Q: The target is a tail assembly chaperone from Alphaproteobacteria: MDFDDQLRRYFGTDDLTTIAPTTLEVGIDRMKVDFGMEKDSSRKFALWTLMYMFGAAPDLDVAFKSEEDREAARDFMDMMAKAAGE

The starting nanobody is: QVQLVETGGGLVQPGGSLRLSCTASGYGIIAYIMNWVRQAPGKGLEWLSGILQIIGLIYYVDSVKGRFTISRDNAKNTLYLQMNSLQPDDTAVYFCARSTDGRVYSTELAYWGQGTQVTVSS

This is the structural model for those sequences.
């Protein structure tokens, strides 16, 4: 499932500029429920990265049991910081 | 330890401009929805603007649209609010704050600064 598919799933659109504040909040709430229910580590990580981009990711200690996953998440965070116009 | 410090407030004449700054320490602001909120004398909190930096979404309350601009400088870990065409009704203590749950248009926020006073008076 690519980024545009995830936007359509959670927000009903793949156009970021059309997401109303209430739609954003509802979609983020759904992401949190899905994250809590997800058992596949790969899909769980992908959902965490989506939540991170929307400012809603749980802390790494809450999100991931393995240090390997926490390290991957820190690498993703570093990459996003650089891409956002360092 | 998470801290937010607002600066840039002061006394300005009607029609004037100010730029507020909010510098965060203890965390990077890029990962969170960051907000400006104000409290006028004798009134409740009013959410003004929020930014989701990574995806590039910015929201404003209607009363400040076109006059206020939220922005940030990631290298300085600093959030800004450029306020133009200020009027006496804009007199308030201005706070920056981090959202707790990806909320927008909410004053239920985590980690508040001490606030900076803006006074618009002739």
């Amino acid at each position: 499932m690519d980024f545009d598919d995830q936007l359509r799933r959670y927000f009903g659109t793949d156009d970021l500029t059309t997401i109303a504040p209430t739609t954003l909040e509802v979609g983020i709430d759904r992401m949190k429920v899905d994250f809590g229910m997800e058992k596949d580590s790969s899909r769980k990580f992908a959902l965490w990265t989506l939540m991170y981009m929307f400012g809603a990711a749980p802390d790494l200690d809450v999100a991931f049991k393995s240090e390997e996953d926490r390290e991957a998440a820190r690498d993703f965070m570093d990459m996003m910081a650089k891409a956002a116009g360092e | 330890q998470v801290q937010l410090v607002e600066t840039g407030g002061g006394l300005v004449q009607p029609g004037g401009s100010l730029r507020l700054s909010c510098t965060a320490s203890g965390y990077g602001i890029i990962a969170y929805i960051m907000n400006w909120v104000r409290q006028a004398p004798g009134k409740g909190l009013e959410w003004l603007s929020g930014i989701l930096q990574i995806i590039g979404l910015i929201y404003y309350v209607d009363s400040v649209k076109g006059r206020f601009t939220i922005s940030r400088d990631n290298a300085k870990n600093t959030l800004y609010l450029q306020m133009n065409s200020l009027q006496p009704d804009d007199t308030a203590v201005y706070f920056c704050a981090r959202s707790t749950d990806g909320r927008v248009y909410s004053t239920e926020l985590a980690y508040w600064g001490q606030g900076t006073q803006v006074t618009v008076s002739s």

A: Every structure and effect on binding described here is computed, not measured.

Q: Numbering each chain sequentially, what does the binder replacement R103H do?

A: R103, in CDR3, forms salt bridges with target E25 and D29. Predicted binding is about the same, so the start remains the reference. Histidine only grazes E25, suggesting that the bridges add little here.

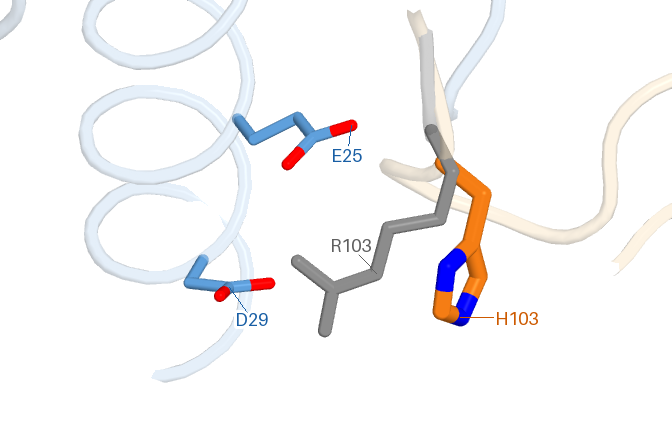
R103H near target E25 and D29, with the old side chain gray, the new one orange and target residues blue. Throughout, dashed lines are the polar contacts of just the one model drawn; only those that persist from model to model count as bonds in the text.

Q: What about L57I+Y59L in CDR2?

A: L57 rests against target L16, while Y59 contacts target P21 and L24 and hydrogen-bonds to the I19 backbone. The mutant comes out behind in the prediction. Its placement is uncertain, but leucine cannot supply tyrosine's hydrogen bond, which may contribute.

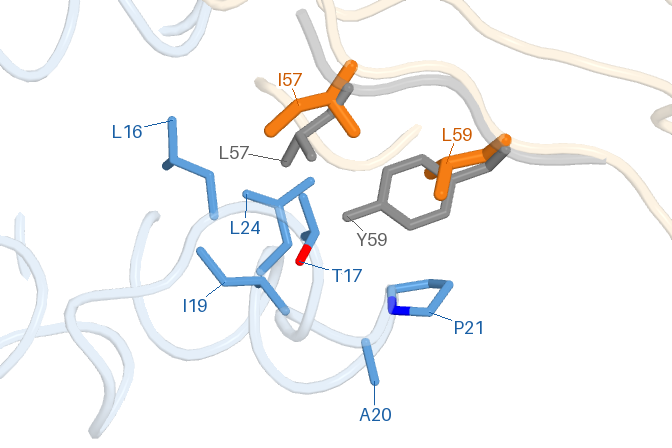
L57I+Y59L overlaid on the reference pose, near target L16, I19, P21 and L24.

Q: And Y59R+R103L?

A: This replaces that same tyrosine and the arginine bridging target E25 and D29. It is predicted to bind far worse. No reliable pose emerges, though a charge may suit the tyrosine's nonpolar surroundings poorly.

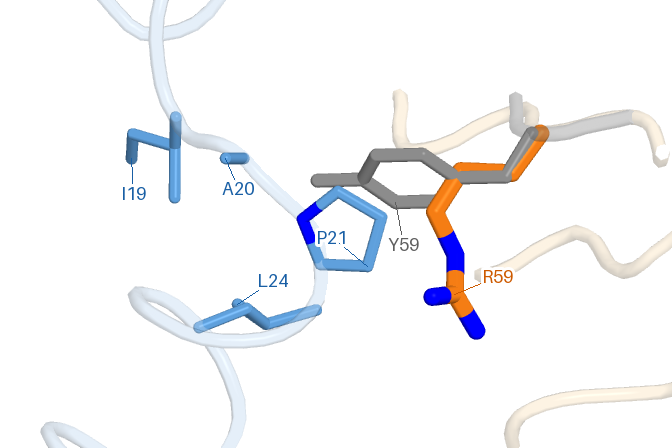
Y59R overlaid on the reference pose, near target I19, A20, P21 and L24.

Q: What does Q53G do?

A: Q53, in CDR2, has no consistent target contact. The mutant is expected to be a stronger binder and becomes the reference. Binder I54 and I55 gain backbone hydrogen bonds to the backbone of target M53, although binder L52 loses contact with target F54. Glycine itself makes little contact, but may let the loop settle closer.

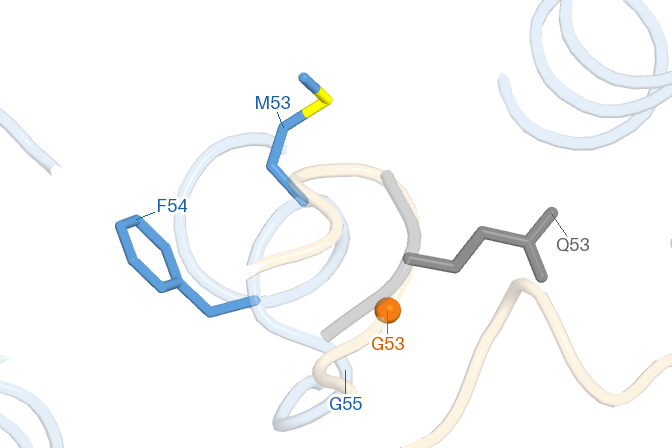
Q53G near target M53, F54 and G55, with the old binder overlaid on the new pose.

Q: And its neighbor, L52V?

A: L52 now leans on target L24. The replacement is predicted to boost binding and is kept. Valine meets both target L24 and F54, and binder Y59 gains contact with target A20. The shorter, branched side chain probably fits this hydrophobic patch more snugly.

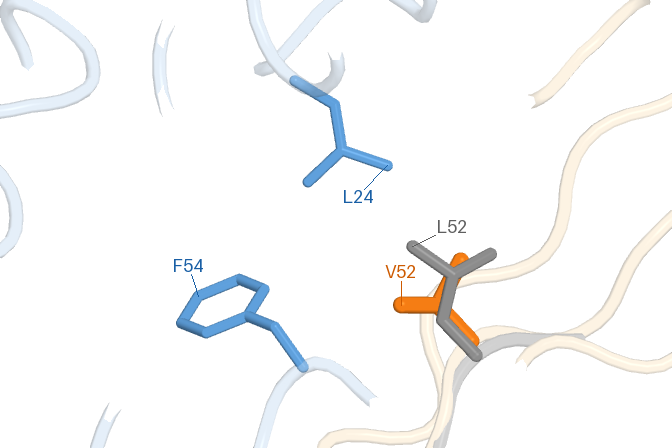
L52V beside target L24 and F54.

Q: How does L57Y fare?

A: L57 contacts target L16. This mutant comes out far behind in the prediction. Tyrosine retains L16 and adds packing and a hydrogen bond to the backbone at target T17, so the contacts don't explain the loss.

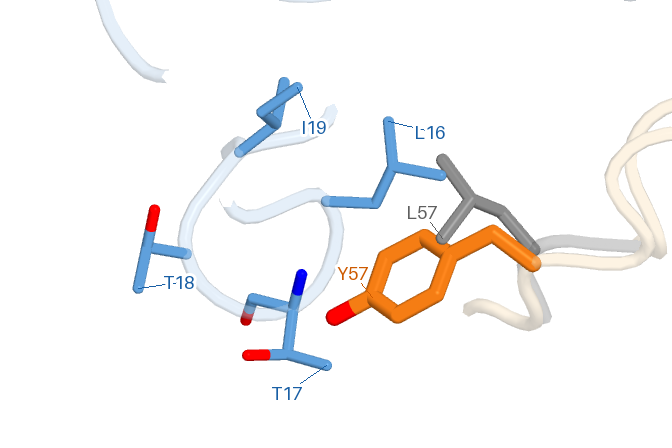
L57Y beside target L16, T17, T18 and I19.

Q: What about I33L+L57V?

A: I33, in CDR1, brushes target F54 and G55, and L57 lies against target L16. The pair is predicted to diminish binding. L33 skims only G55, while V57 still reaches L16. Subtle shape changes at either position could be responsible.

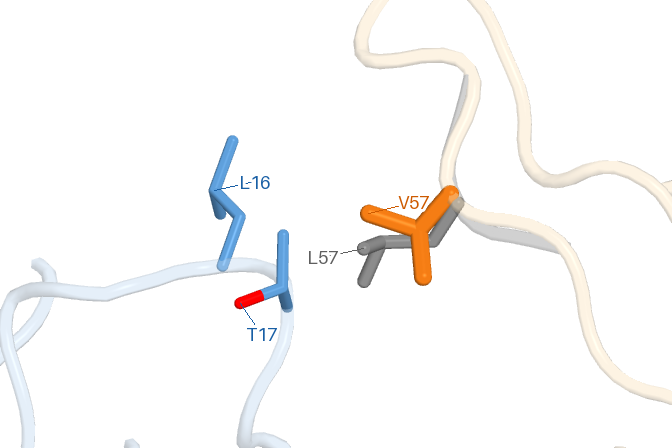
L57V beside target L16 and T17.

Q: And G28R+Y105T?

A: G28, in CDR1, has no lasting target contact, and Y105, in CDR3, rests on target P21. The mutant is predicted to bind far better and becomes the reference. Threonine keeps the P21 contact, R28 finds no steady partner, and binder R103 gains a hydrogen bond to the target's E25 backbone. A smaller residue at 105 may help CDR3 settle, but neither replacement can be credited alone.

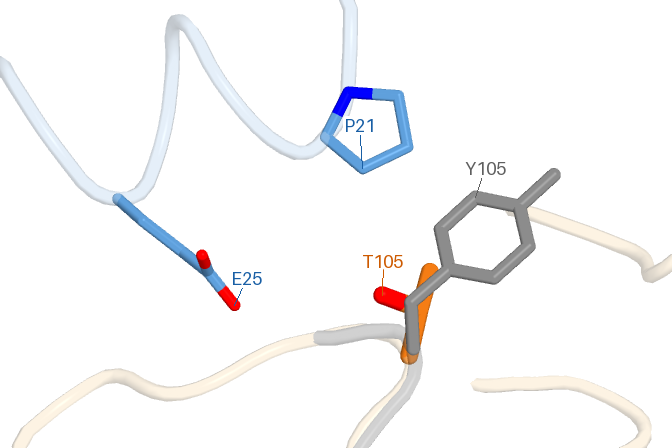
Y105T beside target P21 and E25.

Q: What happens with I33D+L57Q?

A: I33 lightly touches target F54 and G55, and L57 meets target L16. The mutant is expected to be a much weaker binder. Those contacts persist, while binder R103 now lies near the like charge of target K32. Placing polar groups against hydrophobic residues is probably costly.

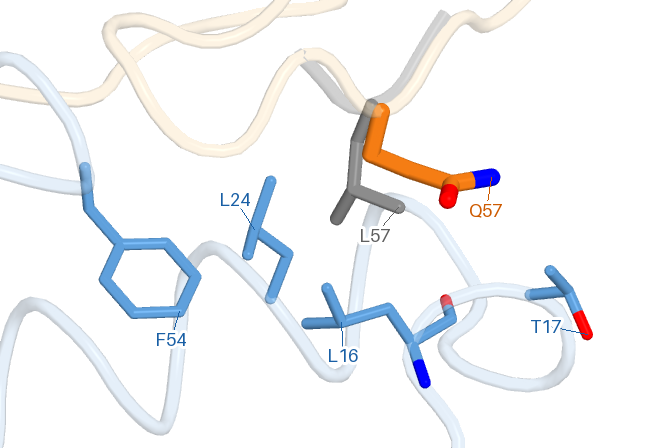
L57Q near target L16, T17, L24 and F54.

Q: And A31Y+R103W?

A: A31, in CDR1, sits against target Y52, while R103 engages the target's E25 backbone and D29. In the prediction, the pair falls far behind. Y31 touches target Y52 and A81, and W103 lies on E25 without arginine's polar bonds. Binder I30 loses target A84, and binder V104 loses its P21 contact and E25 hydrogen bond, suggesting that added bulk displaces the loops.

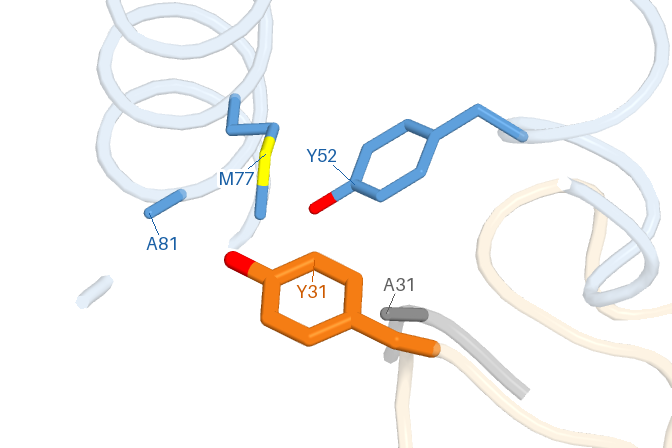
A31Y near target Y52, M77 and A81.

Q: What does V104Y do?

A: V104, in CDR3, contacts target P21 and E25, and its backbone hydrogen-bonds to E25. The replacement is predicted to diminish binding sharply. Tyrosine keeps all of this and adds target L24, so the contacts offer no explanation, though crowding is possible.

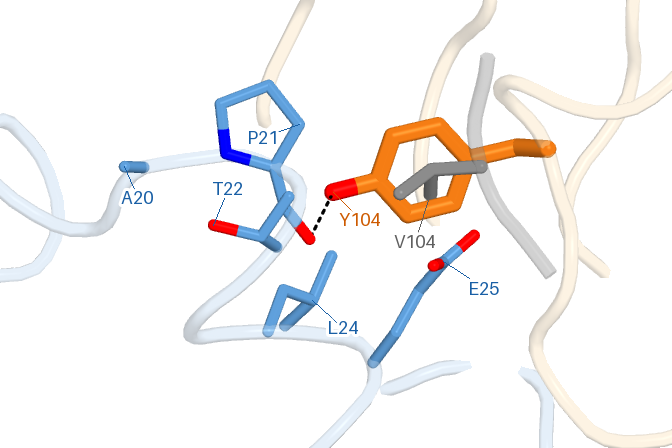
V104Y near target P21, L24 and E25.

Q: How does L57Y fare in the current reference?

A: L57 still rests on target L16. The mutant is predicted to bind worse. Tyrosine again reaches target L16 and T17 and bonds to the T17 backbone, so added contacts need not mean a better fit.

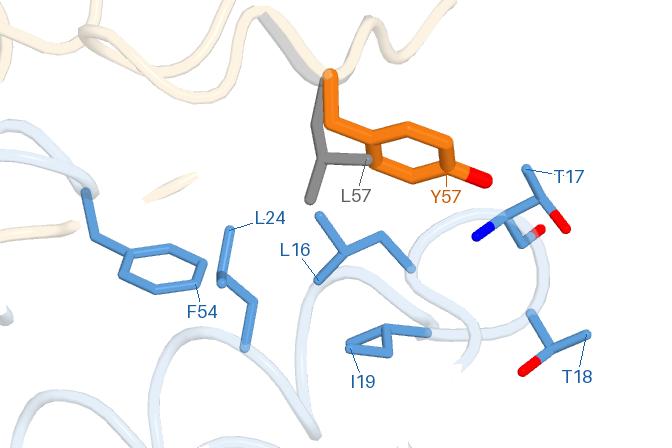
L57Y near target L16, T17, L24 and F54.

Q: And Y32H in CDR1?

A: Y32 only skims target G55 and D59. The prediction is essentially level, and the reference stays. Histidine brushes G55 alone, consistent with a peripheral position.

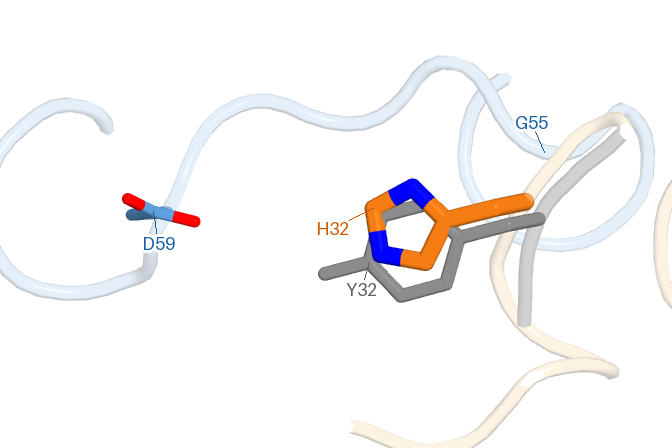
Y32H near target G55 and D59.

Q: What about I30L?

A: I30, in CDR1, contacts target A84. Expected binding hardly changes, so isoleucine stays. Leucine shifts to target A81, while binder R28 also reaches A81 and forms a salt bridge with target D78. These arrangements may be roughly equivalent.

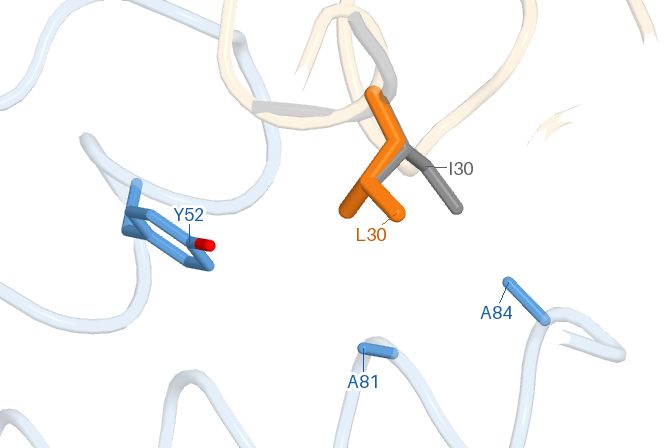
I30L near target Y52, A81 and A84.

Q: What does G53L do?

A: G53 grazes target M53, F54 and G55. The mutant comes out about even in the prediction and is not kept. Leucine has no steady contact, the backbone bonds to M53 disappear, and binder V52 loses target L24. The tie is unexplained, and it cautions against crediting those bonds alone for glycine's earlier gain.

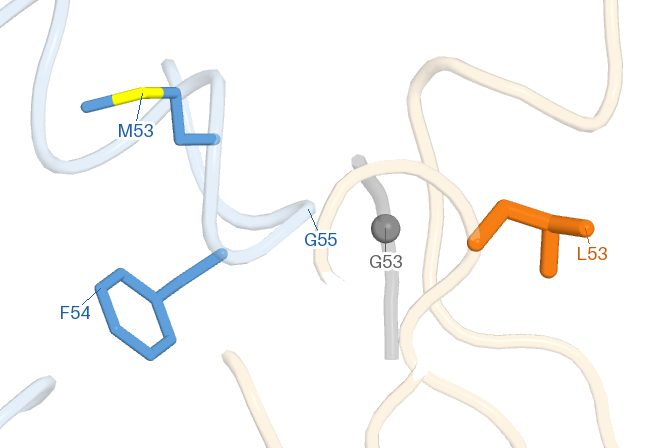
G53L near target M53, F54 and G55.

Q: And G53R?

A: This replaces the same glycine beside target M53, F54 and G55. The mutant is expected to be a far weaker binder. Its pose is uncertain. Since leucine is tolerated, arginine's charge or length seems a likelier cause than the loss of glycine.

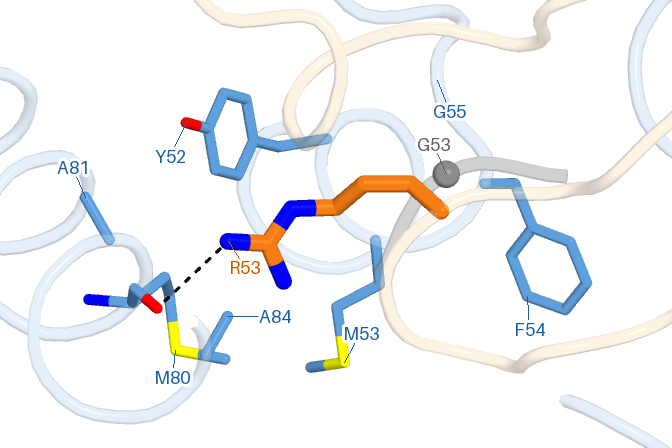
G53R near target Y52, M53, F54 and M80.

Q: What about D101Y+R103N in CDR3?

A: D101 holds target K32 through a salt bridge and a backbone hydrogen bond, and R103 engages target E25 and D29. The mutant comes out behind in the prediction. Y101 keeps the backbone bond, N103 scarcely reaches E25, and the salt bridges vanish. Lost charge pairing is a plausible cause, although R103H is neutral in the starting design.

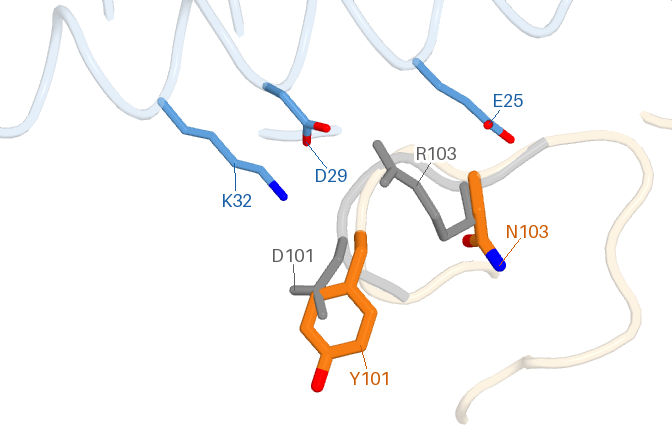
D101Y+R103N near target E25, D29 and K32.

Q: Which design is best overall?

A: The one carrying G28R+L52V+Q53G+Y105T, which has a confidently modelled interface and is predicted to bind far better than the start: QVQLVETGGGLVQPGGSLRLSCTASGYRIIAYIMNWVRQAPGKGLEWLSGIVGIIGLIYYVDSVKGRFTISRDNAKNTLYLQMNSLQPDDTAVYFCARSTDGRVTSTELAYWGQGTQVTVSS

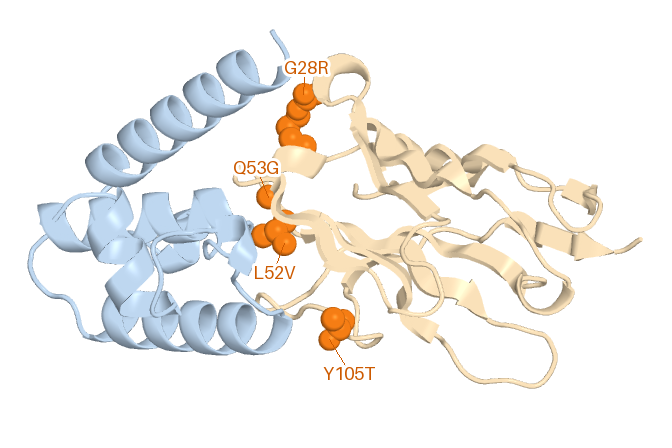
The final complex, with the target pale blue, the binder pale orange and side chains that differ from the start as orange spheres.

Q: What does this target want from a binder?

A: The predictions favor a hydrophobic CDR2. That means V52 against target L24 and F54, I54 and I55 along target M53, L57 on target L16, and Y59 covering target P21 while bonding to the I19 backbone. At binder position 53, glycine is favored over glutamine, and leucine is tolerated.

In CDR3 they favor D101 opposite target K32, R103 by target E25 and D29, and compact V104 and T105 on target P21, though the support for T105 comes only together with R28. In CDR1, A31 meets target Y52, while positions 30 and 32 accept similar residues.

They disfavor tyrosine at binder positions 57 and 104, and arginine at 53. With less certainty, since the evidence comes from paired replacements, they also disfavor losing Y59, polar residues at 33 and 57, bulky rings at 31 and 103, and removing the charges at 101 and 103 together.